# Mutating an antibody Fv against a MoaD/ThiS family protein

The target is a bacterial MoaD/ThiS family protein.

Target sequence: MNLTVFYFGLLAERRGLSEERLTTSATTPAALYAELDARHGLGLATSDFRAAVNDEFVAWDHPLSENDSVALLPPMSGG

Starting Fv, with VH and VL each numbered sequentially: VH: QVQLVQSGGGVVQPGRSLKLSCLASGYKMSPYFMNWVKQRPGRGLEWIGRILSLIDIVHYNQDFKDRFTISRDKSKNTLYLQMNSLRPEDTAVYYCARGNETYISDWGQGTLVTVSS VL: DIQMTQSPSTLSASVGDRVTITCKASENIYKYLSWYQQKPGKAPKLLIYGASNLQTGVPSRFSGSGSGTDFTLTISSLQPDDFATYYCGQTYSFPFTFGQGTKVEVK

Modelled complex:
Amino acid sequence: MNLTVFYFGLLAERRGLSEERLTTSATTPAALYAELDARHGLGLATSDFRAAVNDEFVAWDHPLSENDSVALLPPMSGG
Amino acid sequence: QVQLVQSGGGVVQPGRSLKLSCLASGYKMSPYFMNWVKQRPGRGLEWIGRILSLIDIVHYNQDFKDRFTISRDKSKNTLYLQMNSLRPEDTAVYYCARGNETYISDWGQGTLVTVSS
Amino acid sequence: DIQMTQSPSTLSASVGDRVTITCKASENIYKYLSWYQQKPGKAPKLLIYGASNLQTGVPSRFSGSGSGTDFTLTISSLQPDDFATYYCGQTYSFPFTFGQGTKVEVK
């Protein structure tokens, strides 16, 4: 399954980039995040942030589809 | 192809308002930061602010926050800059620009605003 | 606000020259530094992001280096298309700020 992932805040800092296209066998945001956390050491629990798929906030067990955009949104500075 | 097409500029009298538009094509703006940047004639670049459409977060340069408002229409994939109480020093080219969390990448063609009596 | 100071303000050069432009930040901005090229009547164009990463489609004669407060843009062999004004910009802290620009002109 091919997806685009967007990283915000601390997740972007720890990943070292803000956007990537990737191939994964994950079928949910939870499985995808577990894979990315294991690979890159992101270090946040899913209870601490939210996932959005194609611009809509979803549960962590929401089914993913080919070419979905997945955004990982931790708490962000106001400014 | 990412394209940002700007409109809404022109000549206006001091004290009036103007709303600039920036139409994004080739991508959905929602997961990206969209920025506004001012450039006065013969001067450098000055960041006005940015919006993240996905969660409706706006960050402002405090120098502009009192008179300028950044907004968007997700359904039209369009970014706006509302400029109120315009002054002669607001005469500039205004750019919209796409960015991510860490840099600004793609710029519109610019819109000239002239504030004079 | 973080002040960005470029040197030189104007640089005269010939095709084939190695050109170096510096940018100093008033505070540590780590690697949150980008370089832009702007030609008269045109929008800025991103060249380098994250201090040293070459943007897609930008010729390899452009390179960036530095971290912290001191940054450098280098053009290894100046081409006719490279006569322009160059800006650095920081995205570490609000408000985002830019250097005053460096005009690279024909000698």
């Amino acid at each position: 399954m091919n997806l685009t992932v967007f990283y915000f805040g601390l997740l972007a800092e720890r990943r070292g980039l803000s956007e990537e296209r990737l191939t994964t066998s994950a079928t949910t945001p939870a499985a995808l995040y577990a894979e990315l956390d294991a690979r890159h050491g992101l270090g946040l629990a899913t209870s601490d942030f939210r996932a959005a798929v194609n611009d809509e906030f979803v549960a962590w067990d929401h089914p993913l589809s080919e070419n979905d955009s997945v955004a990982l949104l931790p708490p962000m500075s106001g400014g | 192809q990412v394209q940002l097409v700007q409109s809404g500029g022109g000549v206006v009298q001091p004290g009036r308002s103007l709303k600039l538009s920036c139409l994004a094509s080739g991508y959905k703006m929602s997961p990206y930061f969209m920025n506004w940047v001012k450039q006065r004639p013969g001067r450098g670049l000055e960041w006005i602010g940015r919006i993240l459409s996905l969660i409706d977060i706006v960050h402002y340069n405090q120098d502009f926050k009192d008179r300028f408002t950044i907004s968007r229409d997700k359904s039209k994939n369009t970014l706006y800059l509302q400029m109120n109480s315009l002054r002669p020093e607001d005469t500039a080219v205004y750019y919209c620009a796409r960015g991510n969390e860490t840099y600004i990448s793609d710029w519109g063609q610019g819109t000239l605003v002239t504030v004079s009596s | 606000d973080i002040q960005m100071t470029q040197s030189p303000s104007t640089l005269s050069a010939s095709v084939g020259d190695r050109v170096t432009i510096t940018c100093k930040a008033s505070e540590n901005i780590y690697k949150y530094l980008s370089w832009y090229q702007q030609k008269p009547g045109k929008a800025p164009k991103l060249l380098i992001y994250g201090a040293s990463n070459l943007q897609t489609g930008v010729p390899s004669r452009f390179s960036g280096s530095g971290s912290g407060t001191d940054f450098t843009l280098t053009i290894s062999s100046l081409q006719p298309d490279d006569f322009a004004t160059y800006y650095c910009g920081q995205t570490y802290s609000f408000p985002f700020t830019f250097g005053q620009g460096t005009k690279v002109e024909v000698k």

Nothing here is measured: the structures are computed, and every effect on binding is a judgement drawn from how a prediction model rates the interface.

## 1. VH p.Pro31Trp

VH Pro31, in CDR-H1, rests against the target's Phe6. What happens when p.Pro31Trp puts a large aromatic ring there?

The variant ranks worse than the starting design, which remains the working design. The model cannot place the complex reliably, so there are no new contacts to read. Tryptophan may fit this spot poorly, or the loop may need proline's rigidity.

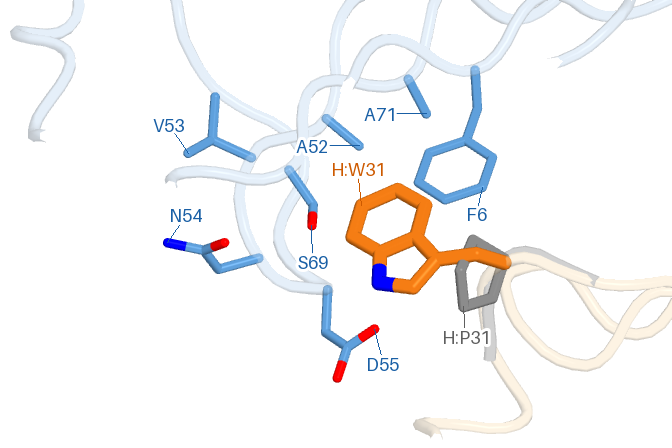
VH p.Pro31Trp near Phe6, Asp55 and Ser69, with the old side chain in gray, the new one in orange and target residues in blue. Dashes in these pictures mark polar contacts in a single prediction; the discussion ignores those that don't recur across predictions.

## 2. VH p.Glu101Ile

In CDR-H3, VH Glu101 lies against the target's Ala12. How does a hydrophobic side chain, introduced by p.Glu101Ile, fare beside that small nonpolar neighbour?

It is predicted to be deleterious and is dropped. With no dependable pose, we can only infer that glutamate offers something isoleucine lacks, perhaps its reach or its polar tip.

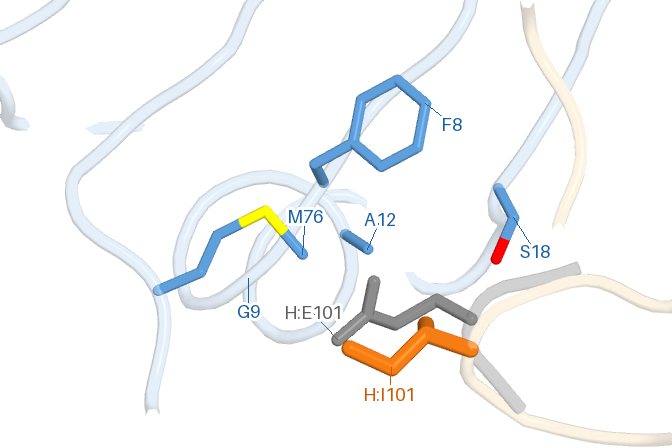
VH p.Glu101Ile laid onto the earlier design's pose, near target Phe8, Gly9 and Ala12.

## 3. VH p.Leu52His/p.Glu101Asp/p.Thr102Leu/p.His59Asp

In CDR-H2, VH Leu52 sits against the target's Phe8 and His59 grazes Gly78. In CDR-H3, Glu101 meets target Ala12 and Thr102 just reaches Ser18. What comes of changing all four?

The combination ranks worse and is set aside. Its placement on the target is uncertain. Shortening the acid at 101 or putting a polar ring beside Phe8 could be costly, but no mutation can be singled out.

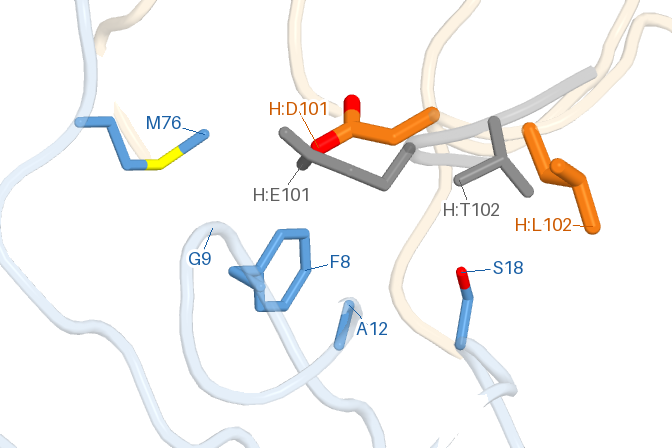
VH p.Glu101Asp/p.Thr102Leu laid onto the earlier design's pose, near target Phe8, Ala12 and Ser18.

## 4. VH p.Ser30Asn

VH Ser30, in CDR-H1, touches the target's Asp55 and hydrogen-bonds to it. Asparagine can also donate hydrogen bonds, so what does p.Ser30Asn do?

The prediction is deleterious, and serine stays. No trustworthy pose emerges, though one possibility is that the larger amide fits less easily against the aspartate.

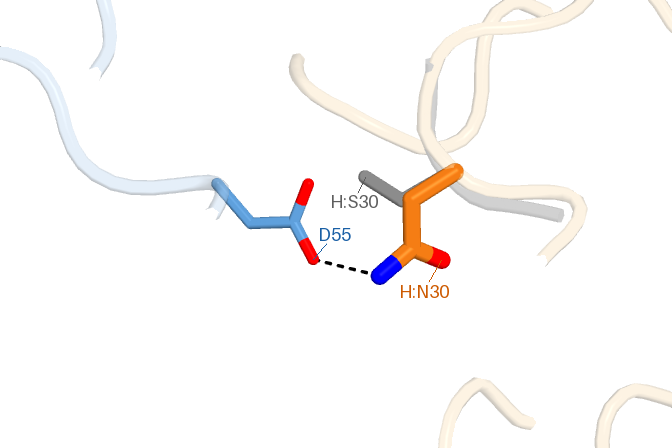
VH p.Ser30Asn beside target Asp55.

## 5. VH p.His59Gln

VH His59 only brushes Gly78 in the target's C-terminal tail. What does the flexible amide of p.His59Gln make of this position?

The mutation is predicted to be neutral and is not carried forward. Gln59 forms a hydrogen bond to the backbone of target Ser77. A bond to a probably mobile tail may be worth little, since water can satisfy the same groups.

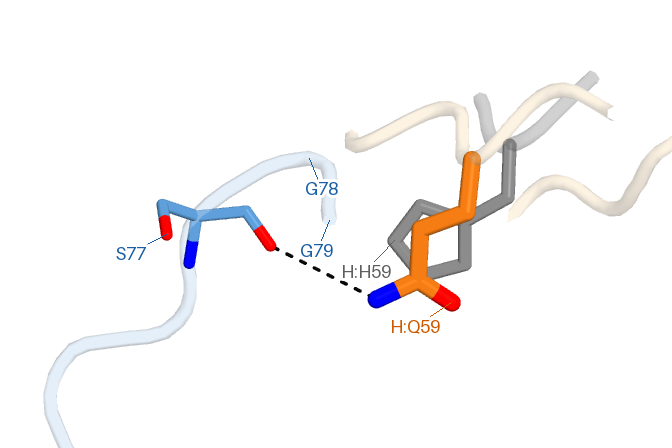
VH p.His59Gln with target Ser77, Gly78 and Gly79.

## 6. VH p.Tyr32Ile/p.Phe33Tyr/p.Glu101Arg/p.Thr102Glu

In CDR-H1, VH Tyr32 contacts the target's Phe6 and Glu19, hydrogen-bonding to the latter, while Phe33 leans on Phe8 and Met76. VH Glu101 and Thr102 lie by target Ala12 and Ser18. How does the Fv respond when both pairs change?

This variant ranks worse, leaving the working design unchanged. The model settles on no reliable arrangement. Isoleucine cannot supply tyrosine's hydrogen bond and the charge at 101 is reversed, but we cannot apportion the loss.

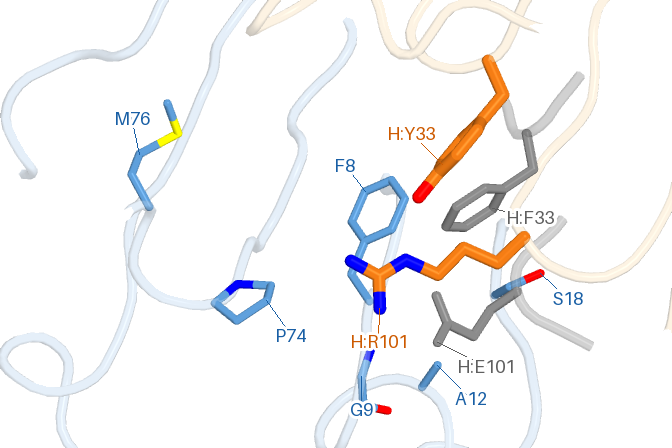
VH p.Glu101Arg/p.Phe33Tyr near target Phe8, Ala12 and Met76.

## 7. VH p.Glu101Pro

With p.Glu101Pro, the VH residue lying against target Ala12 becomes a ring that constrains the backbone. How does CDR-H3 take it?

Proline is predicted to be deleterious and is discarded. The pose is too uncertain to interpret. Proline might distort the loop, but like isoleucine it also removes the long acidic side chain, which may be the simpler explanation.

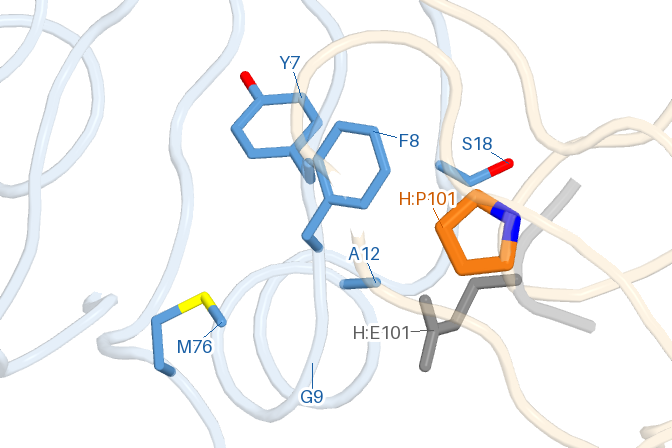
VH p.Glu101Pro near target Phe8, Gly9 and Ala12.

## 8. VH p.Lys28Arg

VH Lys28, in CDR-H1, makes only glancing contact with the target's Asp55. Does it matter which positive side chain sits here, as in p.Lys28Arg?

The variant ranks better and becomes the working design. Arg28 presses against Asp55, forms a salt bridge with it and hydrogen-bonds to target Ser69. The charge is unchanged, so the likely advantage is the broad guanidinium group, which can engage both partners.

Elsewhere, VH Ile55 gains contact with target Met76, VH Ser30 loses its hydrogen bond to Asp55, and VL Phe94 loses contact with target Gly79.

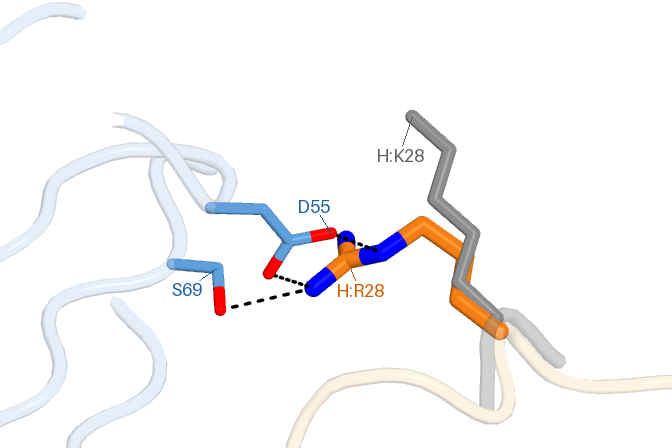
VH p.Lys28Arg with target Asp55 and Ser69.

## 9. VH p.Thr102Gln

VH Thr102 sits at the limit of contact with the target's Ser18. What follows when p.Thr102Gln lengthens this polar side chain?

The mutation is predicted to be beneficial and joins Arg28 in the working design. Gln102 hydrogen-bonds to Ser18, plausibly because its amide spans a gap that threonine cannot.

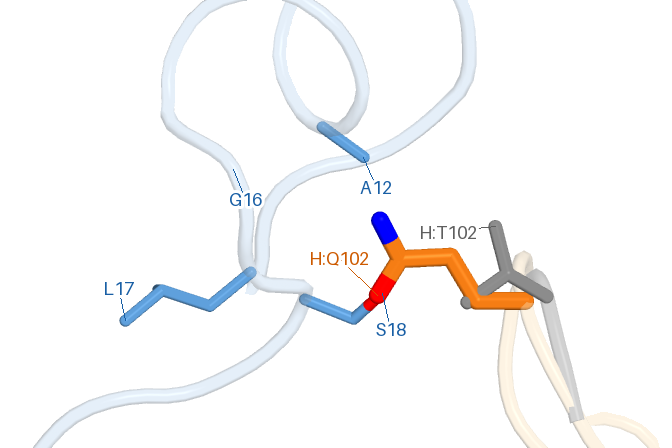
VH p.Thr102Gln near target Ala12, Leu17 and Ser18.

## 10. VH p.Glu101Arg

In the current working design, VH Glu101 lies against the target's Phe8 and Ala12 and hydrogen-bonds to the backbone of Gly9. What does p.Glu101Arg do on its own?

It ranks far worse, so glutamate is retained. The complex has no well-defined pose. A carboxylate can accept a hydrogen bond from a backbone NH, whereas arginine's side chain is a donor. Losing a well-placed acceptor would also fit the isoleucine and proline results.

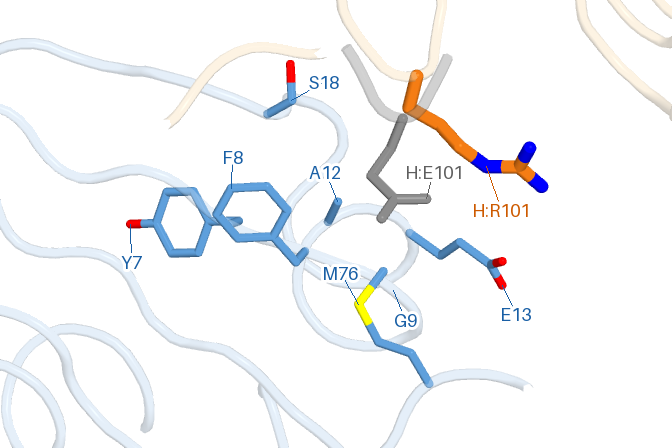
VH p.Glu101Arg near target Phe8, Gly9, Ala12 and Glu13.

## 11. VH p.Pro31Ile/p.Leu54Ile/p.Glu101His and VL p.Phe94Tyr

VH Pro31 meets the target's Phe6, Leu54 in CDR-H2 covers Ala52, Asp55 and Leu73, and Glu101 engages Phe8, Gly9 and Ala12. VL Phe94, in CDR-L3, now rests on target Gly78 and Gly79. What is the joint effect of replacing them?

The set is predicted to be strongly deleterious and is rejected. The model gives no pose worth reading. Positions 31 and 101 have each proved sensitive alone, so we learn little about Ile54 or Tyr94.

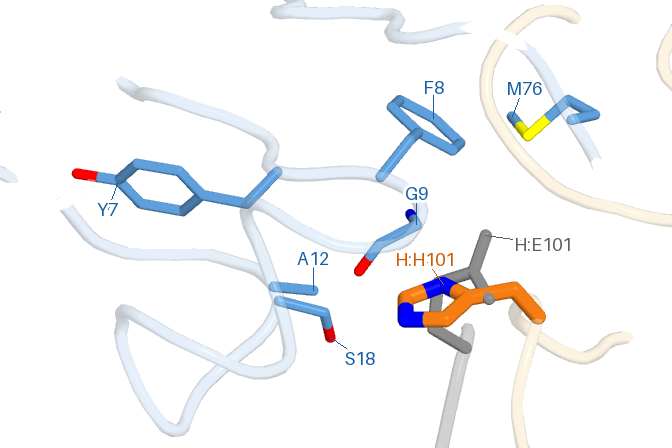
VH p.Glu101His near target Phe8, Gly9 and Ala12.

## 12. VH p.Phe33Tyr

VH Phe33 lies against the target's Phe8. What difference does the added hydroxyl of p.Phe33Tyr make alone?

The variant ranks about the same, and phenylalanine stays. Tyr33 only skims target Met76 and no longer shows the Phe8 contact, so the contacts do not explain the tie. The result does suggest that the loss in variant 6 owes more to its other mutations.

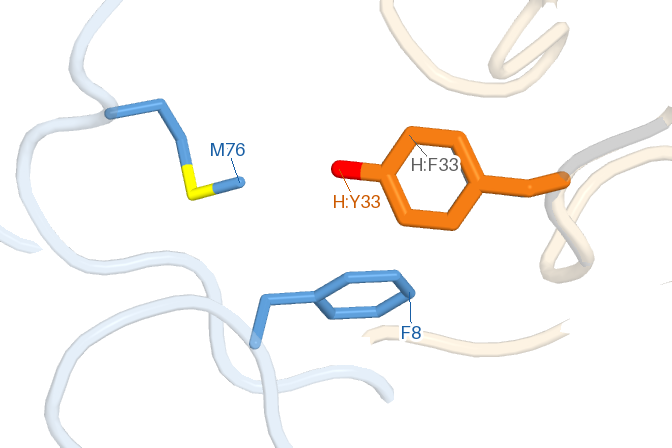
VH p.Phe33Tyr with target Phe8 and Met76.

## 13. VH p.Ile57Glu/p.Val58Ile/p.Asn100Arg and VL p.Tyr30Gly

VH Ile57, in CDR-H2, touches the target's Met76, and Asn100, in CDR-H3, touches Ser18. Neither VH Val58 nor VL Tyr30, in CDR-L1, makes lasting contact. Where do these four mutations leave the design?

Together they rank better, and all enter the working design. Arg100 lies along target Ser18 and Glu19 and forms a salt bridge with Glu19. Glu57 only grazes Met76, while Ile58 and VL Gly30 still make no consistent contact. VH Leu54 loses contact with target Ala52, and VH Glu101 with Phe8 and Ala12.

Pairing arginine with a target acid is a plausible source of the gain, but no variant isolates it.

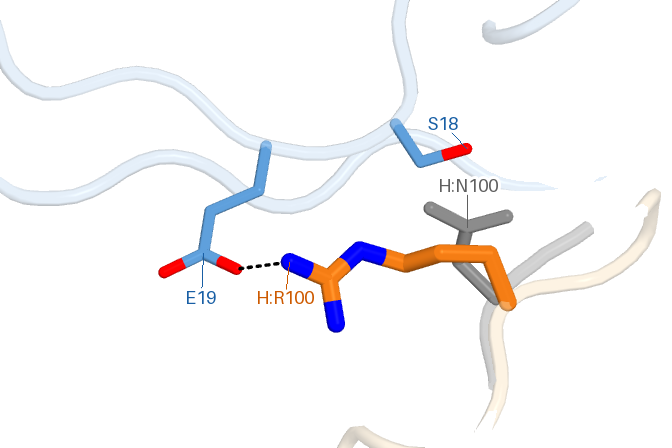
VH p.Asn100Arg with target Ser18 and Glu19.

## 14. VH p.Pro31Arg

VH Pro31 still sits on the target's Phe6, not far from Asp55. What does p.Pro31Arg bring to this patch?

The prediction is strongly deleterious, and proline is kept. Yet Arg31 maintains the Phe6 contact, forms a salt bridge with Asp55 and hydrogen-bonds to target Ser69. Meanwhile VH Arg28 loses its own bond to Ser69, VH Ser30 trades packing on Asp55 for a hydrogen bond, and VH Ile55 leaves target Phe57.

The new arginine seems to compete for partners that Arg28 already serves. Since tryptophan also ranks worse, losing proline's compact, rigid shape may be the shared cost.

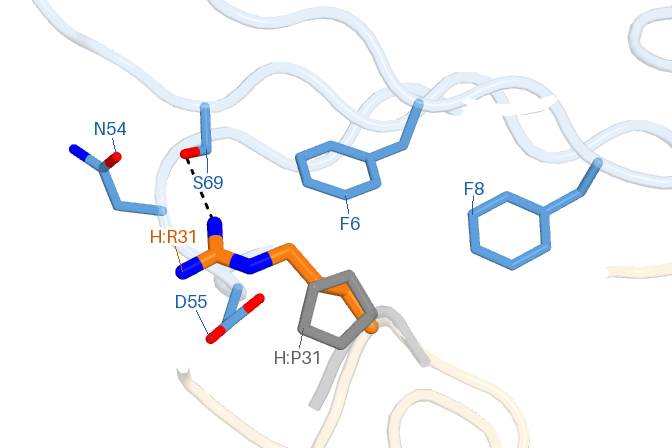
VH p.Pro31Arg near target Phe6, Asp55 and Ser69.

## 15. VH p.Pro31Ala/p.Tyr32Leu/p.Leu54Phe and VL p.Ser93Asn

VH Pro31 and Tyr32 share the target's Phe6, with Tyr32 also touching and hydrogen-bonding to Glu19. VH Leu54 meets target Asp55 and Leu73, and VL Ser93 has no regular partner. How does this group of mutations rank?

It ranks far worse and goes no further. The binding geometry is unresolved. Losing the proline, losing the tyrosine hydroxyl and enlarging residue 54 are all possible causes that this variant cannot separate.

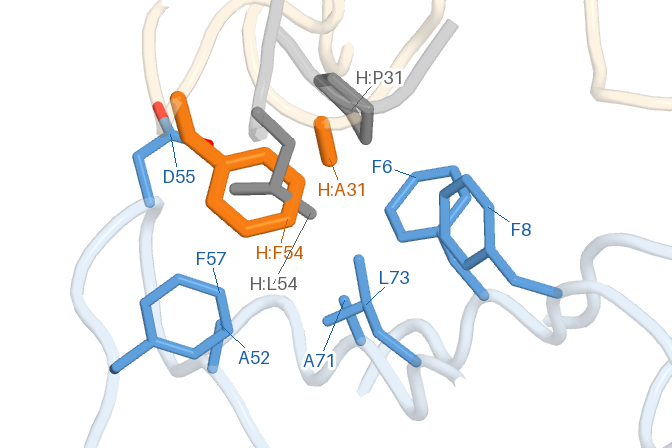
VH p.Leu54Phe/p.Pro31Ala near target Phe6, Asp55 and Leu73.

## 16. VH p.Leu52Ile

VH Leu52 rests on the target's Phe8. What happens when p.Leu52Ile keeps the size and moves the branch point?

The mutation is predicted to be deleterious, so leucine remains. Ile52 still meets Phe8, VH Leu54 joins it there, and VH Phe33 gains target Met76, but VH Tyr32 no longer packs against Glu19. Branching nearer the backbone may shift the neighbouring loops, although the contacts give no clear explanation.

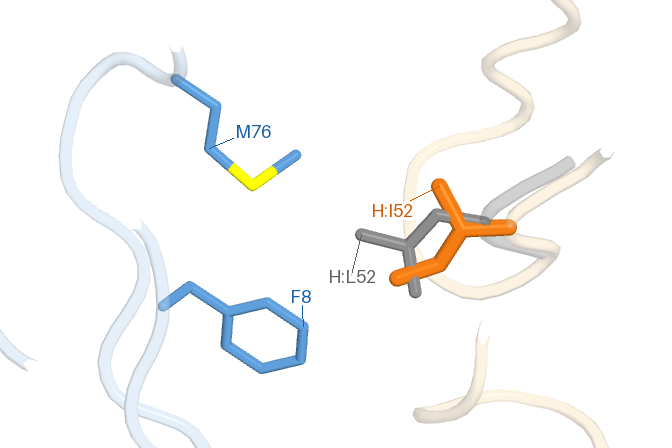
VH p.Leu52Ile with target Phe8 and Met76.

## What the predictions favor

The best design is variant 13, carrying VH p.Lys28Arg/p.Ile57Glu/p.Val58Ile/p.Asn100Arg/p.Thr102Gln and VL p.Tyr30Gly. It ranks far better than the start, and its interface is predicted with moderate confidence.

Final sequence: VH: QVQLVQSGGGVVQPGRSLKLSCLASGYRMSPYFMNWVKQRPGRGLEWIGRILSLIDEIHYNQDFKDRFTISRDKSKNTLYLQMNSLRPEDTAVYYCARGREQYISDWGQGTLVTVSS VL: DIQMTQSPSTLSASVGDRVTITCKASENIGKYLSWYQQKPGKAPKLLIYGASNLQTGVPSRFSGSGSGTDFTLTISSLQPDDFATYYCGQTYSFPFTFGQGTKVEVK

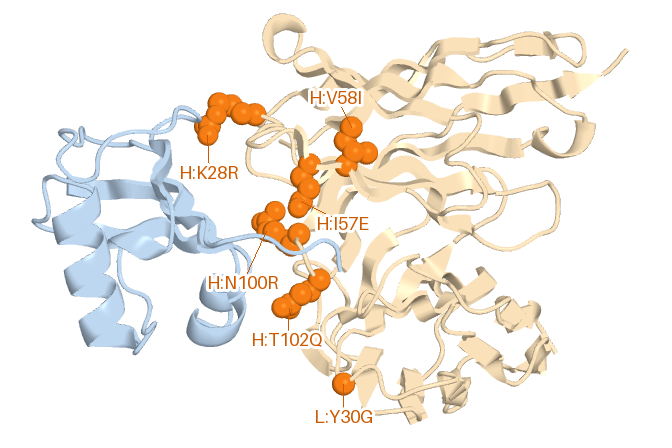
The final complex, with the target in pale blue, the binder in pale orange and side chains that differ from the start as orange spheres.

The predictions favor a hydrophobic core on the target's strands. VH Pro31 and Tyr32 cover Phe6, VH Phe33 and Leu52 cover Phe8, and VH Leu54 and Ile55 meet Leu73, with Ile55 also on Phe57. Proline at 31 and leucine at 52 are preferred over the alternatives tried, while 33 accepts phenylalanine or tyrosine.

Around that core, they favor long polar side chains with partners of their own. VH Arg28 pairs with target Asp55 and Ser69, beside a small VH Ser30. VH Arg100 and Tyr32 engage target Glu19, though Arg100 is only tested alongside other mutations. VH Glu101 bonds to the Gly9 backbone, and VL Tyr32 to target Glu13. Glutamine is favored at VH 102, even though its bond to Ser18 is not among the final contacts. VH His59 and VL Phe94 rest on the target's tail, where an added hydrogen bond brings no predicted gain.

The predictions argue against replacing VH Pro31 or Glu101, enlarging Ser30 to asparagine, swapping Leu52 for isoleucine, or crowding another arginine onto the target's Asp55.